A methionine set in a loop is the most distinctive residue of this site on a bacterial DUF2007 domain-containing protein. From that loop, the site runs across strands to a helix at the end of the chain.

Target sequence: MREDCMWTVVYIAANRAQAEMLKNLLSSEGILANTRPAGVSMLGDGLYEVLVLESEADEAHAILCEQALK

Starting design, a 93-residue minibinder: MSKKEVIAKLIEILAKIVLELIEKLREAVEEGNEEEIKAYVSIAMNVLQMFGKFVRELGEDVSEEYISIFNEVQYLFLEVVKKIKELEEEEKQ

The binder's second and third helices faced the target, spanning from that methionine, M42, to L69 and K70. Each round tested a swap in the binder against the incumbent, the best design so far. All structures and outcomes here were computed, and none was measured.

## Round 1: R56H

R56, on the binder's second helix, hydrogen-bonded to the backbone of target A68 and touched L69 and K70. With histidine there, predicted binding was about the same, and the incumbent stayed. H56 gave up A68 and L69 but bonded to the backbone of target K70, so one hydrogen bond may have stood in for the other.

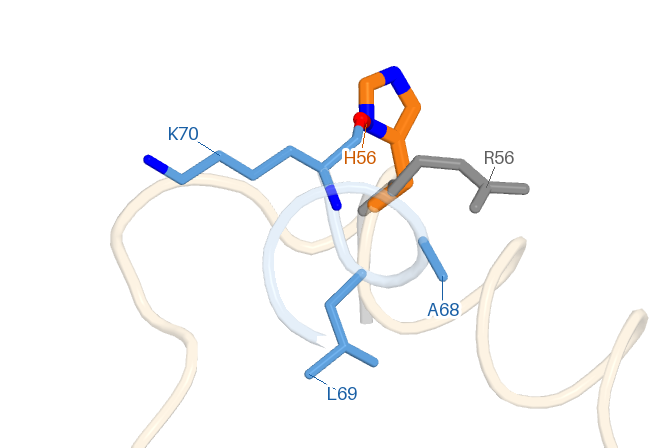
R56H beside target A68, L69 and K70, with the old side chain gray, the new one orange and target residues blue. Here and below, any dashes link polar atoms that lie close in one sampled model; the text counts only contacts that most of the models share.

## Round 2: I84A

On the binder's third helix, I84 lay against V40, M42 and L43 of the target's loop. The alanine version was predicted to bind more tightly and became the incumbent. A84 still touched M42 and L43, though not V40. A methyl group perhaps let the loop settle against the helix more comfortably than a bulky, branched side chain had.

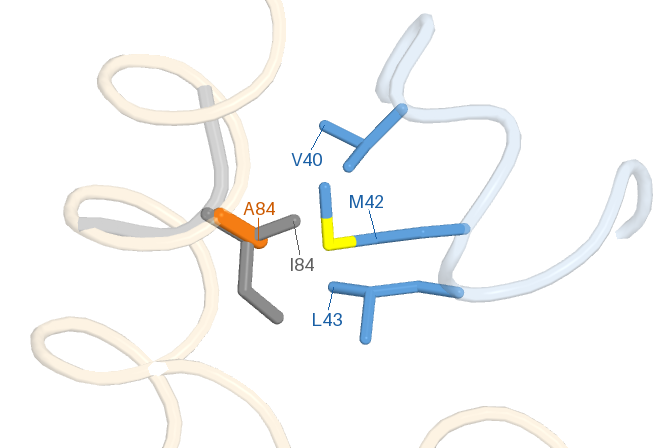
I84A with target V40, M42 and L43.

## Round 3: L78V

Binder L78, also on the third helix, covered the target strand from V9 to I12. Shortening it to valine was predicted to boost binding, and the swap joined I84A in the incumbent. V78 kept all of those partners, while binder N71 gained a backbone hydrogen bond with target H61. The shorter side chain may have seated the helix better.

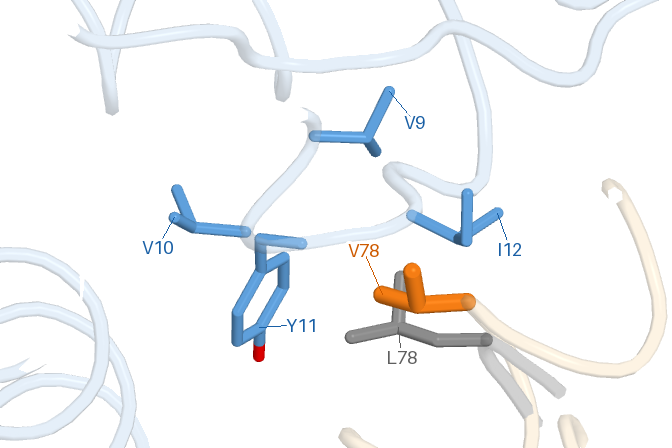
L78V with target V9, V10, Y11 and I12.

## Round 4: E88M

Near the end of the third helix, binder E88 touched target V40, S41 and M42 and hydrogen-bonded to the backbone of the last two. The methionine design was predicted to bind far more weakly and was dropped. M88 still met V40 and M42, but the hydrogen bonds were gone. A carboxylate suits a loop's exposed backbone NH groups, and methionine probably left them poorly partnered.

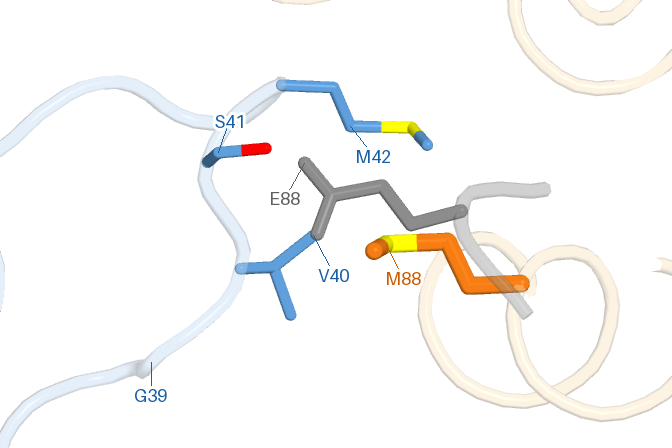
E88M with target G39, V40, S41 and M42.

## Round 5: R56K

Lysine replaced the binder arginine that bonded to the backbone of target A68 and touched L69 and K70. This was predicted to diminish binding, so arginine remained. K56 reached the same residues but formed no hydrogen bond. Since lysine keeps the charge and the nearly equivalent histidine kept a bond, the bond seemed to matter more than the charge.

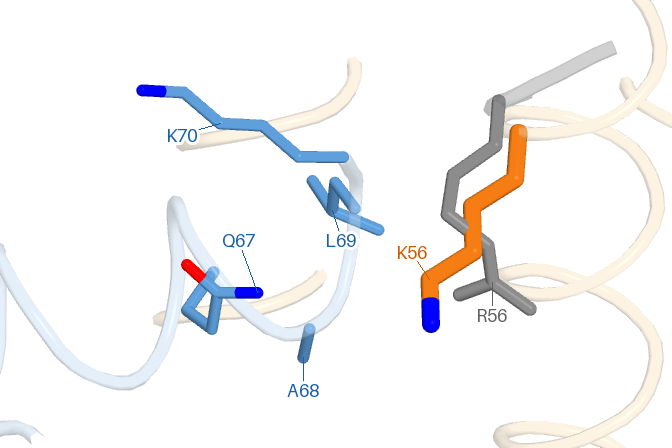
R56K with target Q67, A68, L69 and K70.

## Round 6: Q74I

Binder Q74, midway along the third helix, sat against target Y11 and C65, where strand meets helix. Isoleucine was predicted to diminish binding sharply and was not kept. I74 added a contact with target H61, yet binder K38, M45 and V78 lost touch with target M42, L47 and V10, respectively. A branched, nonpolar group at this junction may have shifted the whole binder.

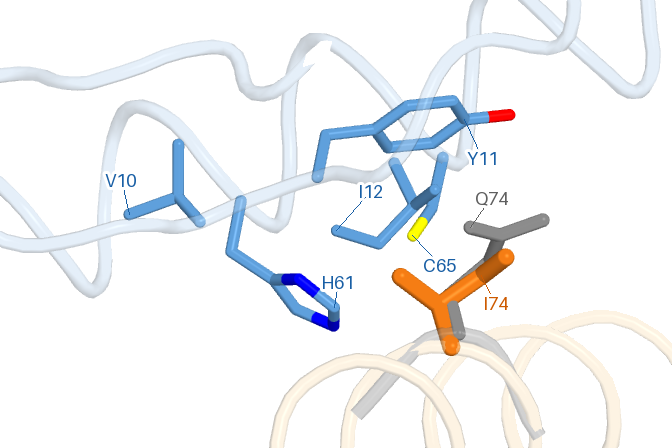
Q74I with target V10, Y11, I12, H61 and C65.

## Round 7: M45L

From the second helix, binder M45 reached target A14 and L47. The leucine design was predicted to bind more weakly, leaving the incumbent in place. L45 lost A14 and only grazed L47. Leucine is similarly hydrophobic but shorter, and it probably lacked the reach of methionine's flexible chain.

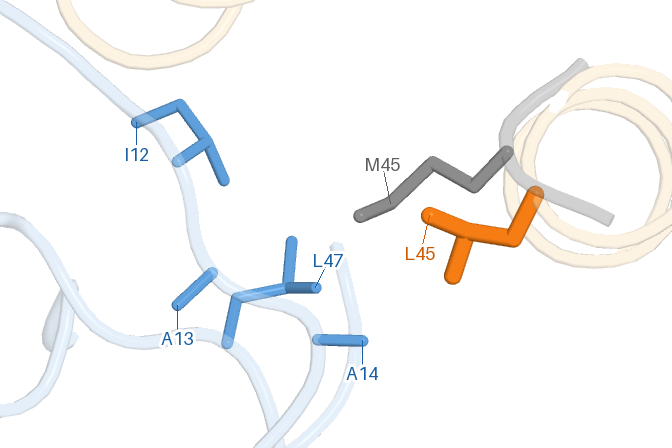
M45L with target I12, A13, A14 and L47.

## Round 8: V41P

Binder V41, on the second helix, rested against target L43. Proline made little difference to predicted binding and was not adopted. P41 kept the L43 contact, although binder N71 lost its hydrogen bond with target H61. Proline usually strains a helix, but its compact ring apparently supplied enough nonpolar surface here.

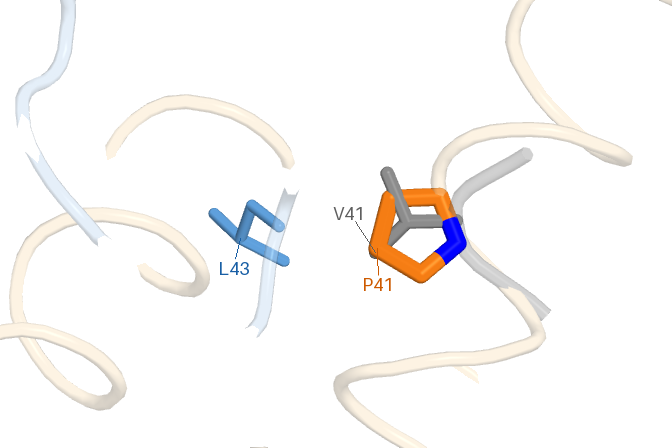
V41P with target L43.

## Round 9: M45I

Isoleucine was next to replace binder M45, the partner of target A14 and L47. The swap was predicted to diminish binding, and methionine stayed. I45 held on to L47 but, like leucine, missed A14. Together the two variants suggested that a long, unbranched side chain best bridged this pair.

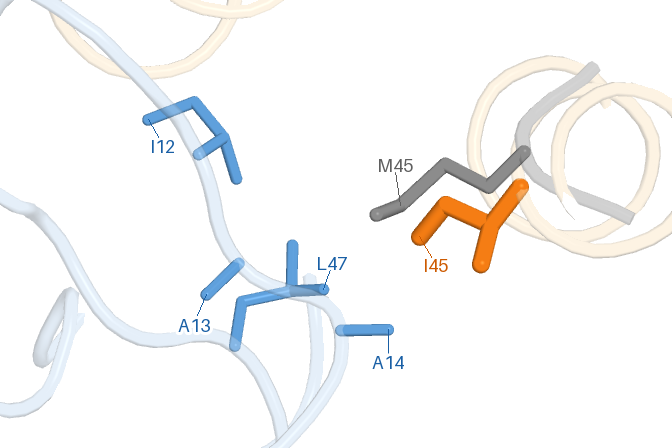
M45I with target I12, A13, A14 and L47.

## Round 10: E88L

Leucine took the place of binder E88, which lay along target V40 to M42 and bonded to the loop's backbone. The design was predicted to bind much more weakly and was set aside. L88 touched only M42, and binder E34 and A84 lost contacts with the same loop. As with methionine, nonpolar contact evidently could not replace the hydrogen bonds.

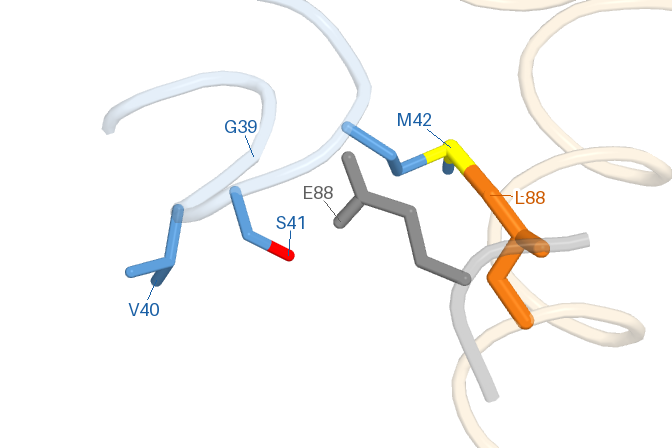
E88L with target G39, V40, S41 and M42.

## Round 11: F77V

Binder F77, on the third helix, leaned on target I12. With valine, the design was predicted to bind more weakly, so phenylalanine was retained. V77 still touched I12, but neighboring V78 lost target V10 and binder N71 lost its bond with target H61. The larger ring may have helped hold the helix in position over the strand.

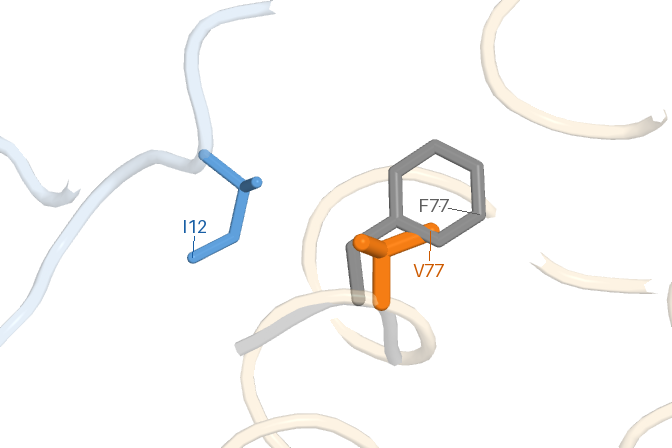
F77V with target I12.

## Round 12: F70Q

Binder F70, on the third helix, met C65, A68 and L69 of the target's last helix. Glutamine was predicted to boost binding and entered the incumbent alongside I84A and L78V. Q70 kept C65 and A68. Target L69 lost contact with this position and largely with binder I67, but gained binder F51 and V62. Removing the ring possibly let L69 nestle among those hydrophobic side chains.

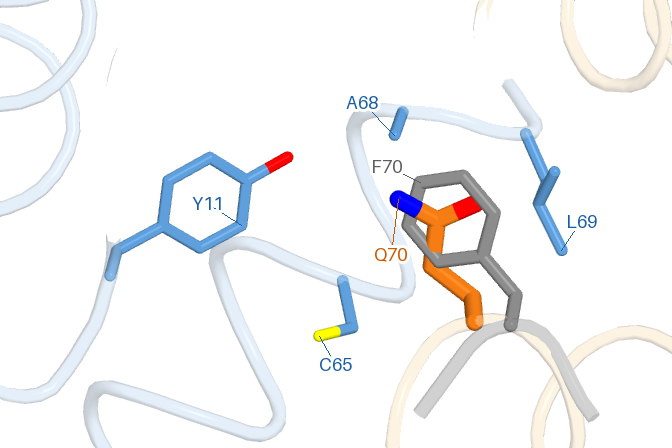
F70Q with target Y11, C65, A68 and L69.

## Round 13: R56F

Phenylalanine was tried at binder R56, which still bonded to the backbone of target A68 and touched L69 and K70. The result was predicted to bind far more weakly and was discarded. F56 touched only K70, while binder V55 lost target L69 and binder Q70 lost target A68. The ring cannot donate a hydrogen bond, and its bulk probably disturbed the neighboring contacts too.

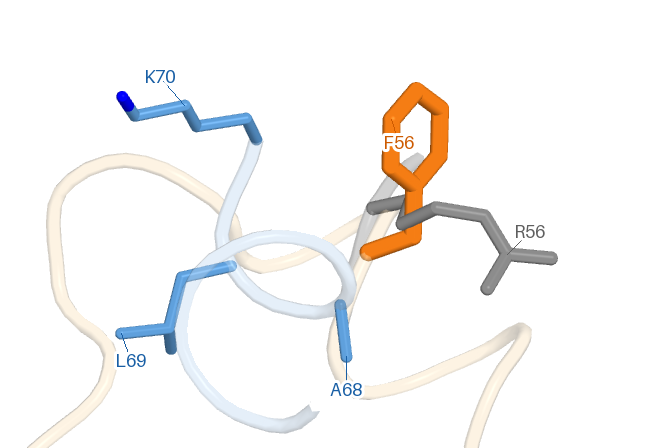
R56F with target A68, L69 and K70.

## Round 14: I67W

Binder I67, early in the third helix, only brushed target L69. Tryptophan was predicted to diminish binding greatly, and the incumbent stood. W67 contacted target E66 and L69, but binder F51 and V62 lost L69, and binder Q70 lost target A68. The large ring seemed to make its own contacts at the expense of better ones.

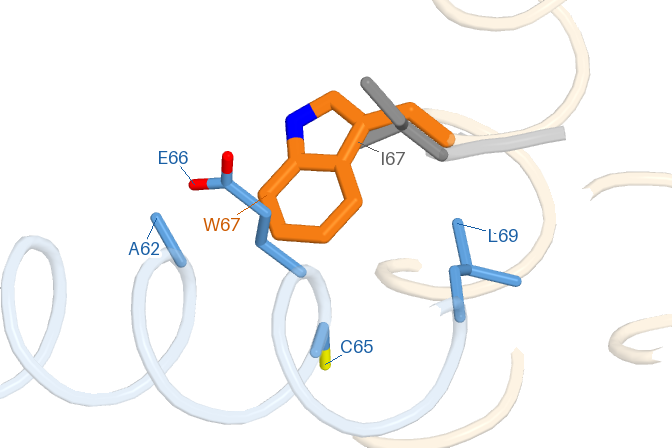
I67W with target A62, C65, E66 and L69.

## Round 15: V78W

Tryptophan then replaced binder V78, which covered target V9 through I12. This design was predicted to bind much more weakly, so valine stayed. W78 reached only V9 and I12, and binder E34, K38 and M45 lost their contacts with target M42 or L47. With valine ahead of leucine and far ahead of tryptophan, space over this strand appeared tight.

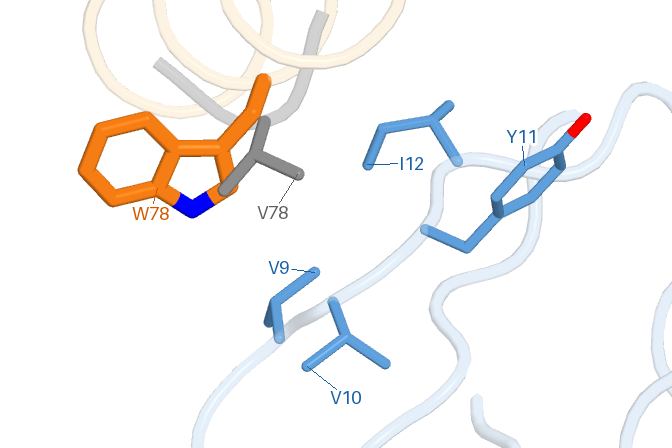
V78W with target V9, V10, Y11 and I12.

## Round 16: Q74Y

In this incumbent, binder Q74 touched target Y11 and C65 and also hydrogen-bonded to the backbone of I12. A swap to tyrosine was predicted to diminish binding severely and went no further. Y74 kept Y11 and C65 but not the bond, and binder R56 lost its own bond to target A68. The rigid ring probably did not fit the junction.

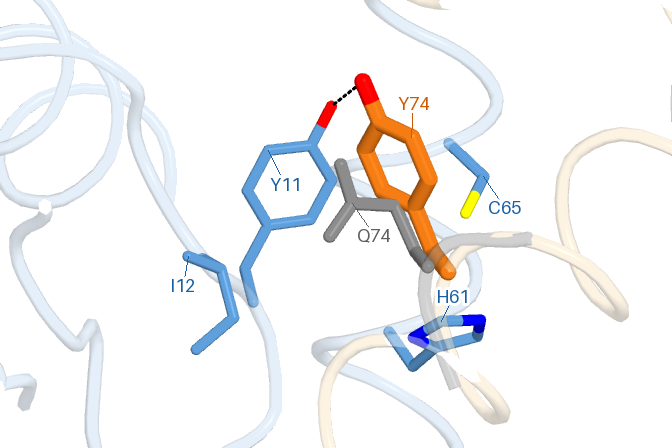
Q74Y with target Y11, I12, H61 and C65.

## Round 17: Q74N

Asparagine shortened binder Q74 by one carbon, retaining the amide that had bonded to target I12 beside Y11 and C65. The design was predicted to bind far more weakly, and glutamine remained. N74 still touched Y11 and C65 but bonded instead to target H61 and the backbone of V10. Those contacts do not readily explain so large a loss, though all three replacements pointed to a need for glutamine's particular length and shape.

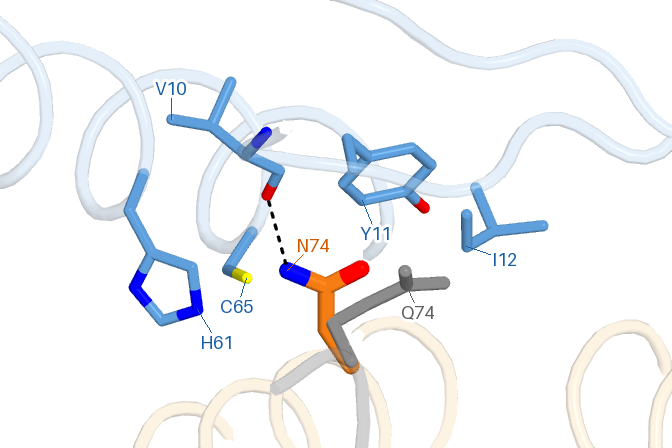
Q74N with target V10, Y11, I12, H61 and C65.

## Round 18: Y75K

Binder Y75, on the third helix, lay beside target H61. Lysine left predicted binding essentially unchanged and was not carried forward. K75 also touched H61, which suggested that its long carbon chain could serve there about as well as an aromatic ring.

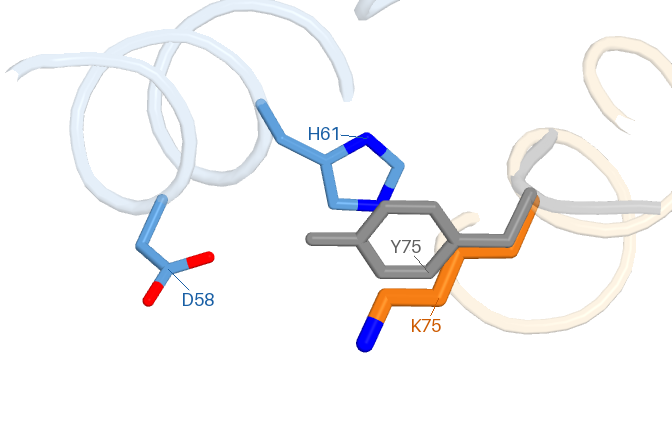
Y75K with target D58 and H61.

## Round 19: Q70R

Binder Q70, lying against target C65 and A68, was swapped for arginine. The change was predicted to diminish binding steeply and was not kept. R70 hydrogen-bonded to target Y11 but left C65 and A68, and binder R56 lost its bond to A68. Both phenylalanine and arginine trailed glutamine, so a modest, uncharged side chain seemed to fit best.

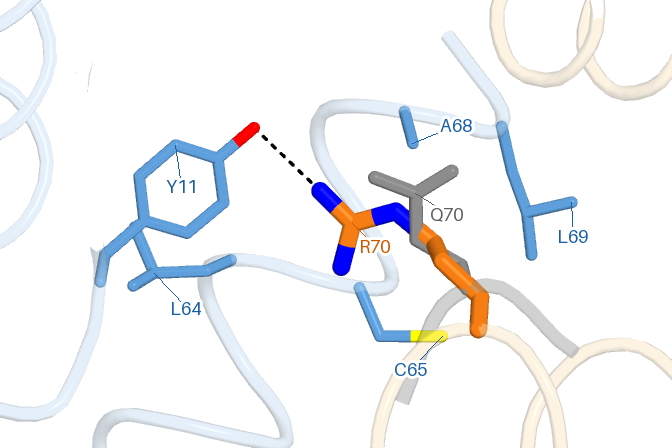
Q70R with target Y11, L64, C65, A68 and L69.

## What the target wants

The best design was the incumbent from round 12, carrying F70Q+L78V+I84A. It was predicted to bind far more tightly than the start, with a confidently modelled interface.

Final design: MSKKEVIAKLIEILAKIVLELIEKLREAVEEGNEEEIKAYVSIAMNVLQMFGKFVRELGEDVSEEYISIQNEVQYLFVEVVKKAKELEEEEKQ

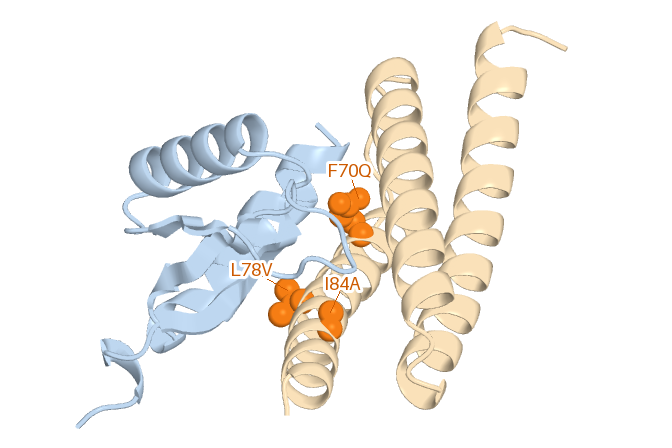
The final complex, with the target pale blue, the binder pale orange and side chains that differ from the start as orange spheres.

At the target's V40 to L43 loop, the predictions favored a small alanine at binder position 84 and glutamate at 88, hydrogen-bonding to S41 and M42. Over the target's V9 to I12 strand, they favored compact valine at binder 78, phenylalanine at 77 and glutamine at 74. Methionine was preferred at binder 45, bridging target A14 and L47.

At the target's last helix, the predictions favored glutamine at binder 70, room for target L69 to meet binder F51 and V62, and arginine or histidine at binder 56 to bond with the backbone. Binder positions 41 and 75 each tolerated the one alternative tried.

The predictions argued against large aromatic rings at binder 56, 67, 74 and 78, nonpolar replacements at 88, shorter branched side chains at 45, arginine at 70 and even a conservative change at 74. Overall, they favored trimming bulk at the close-fitting positions while preserving the hydrogen bonds to the target's backbone.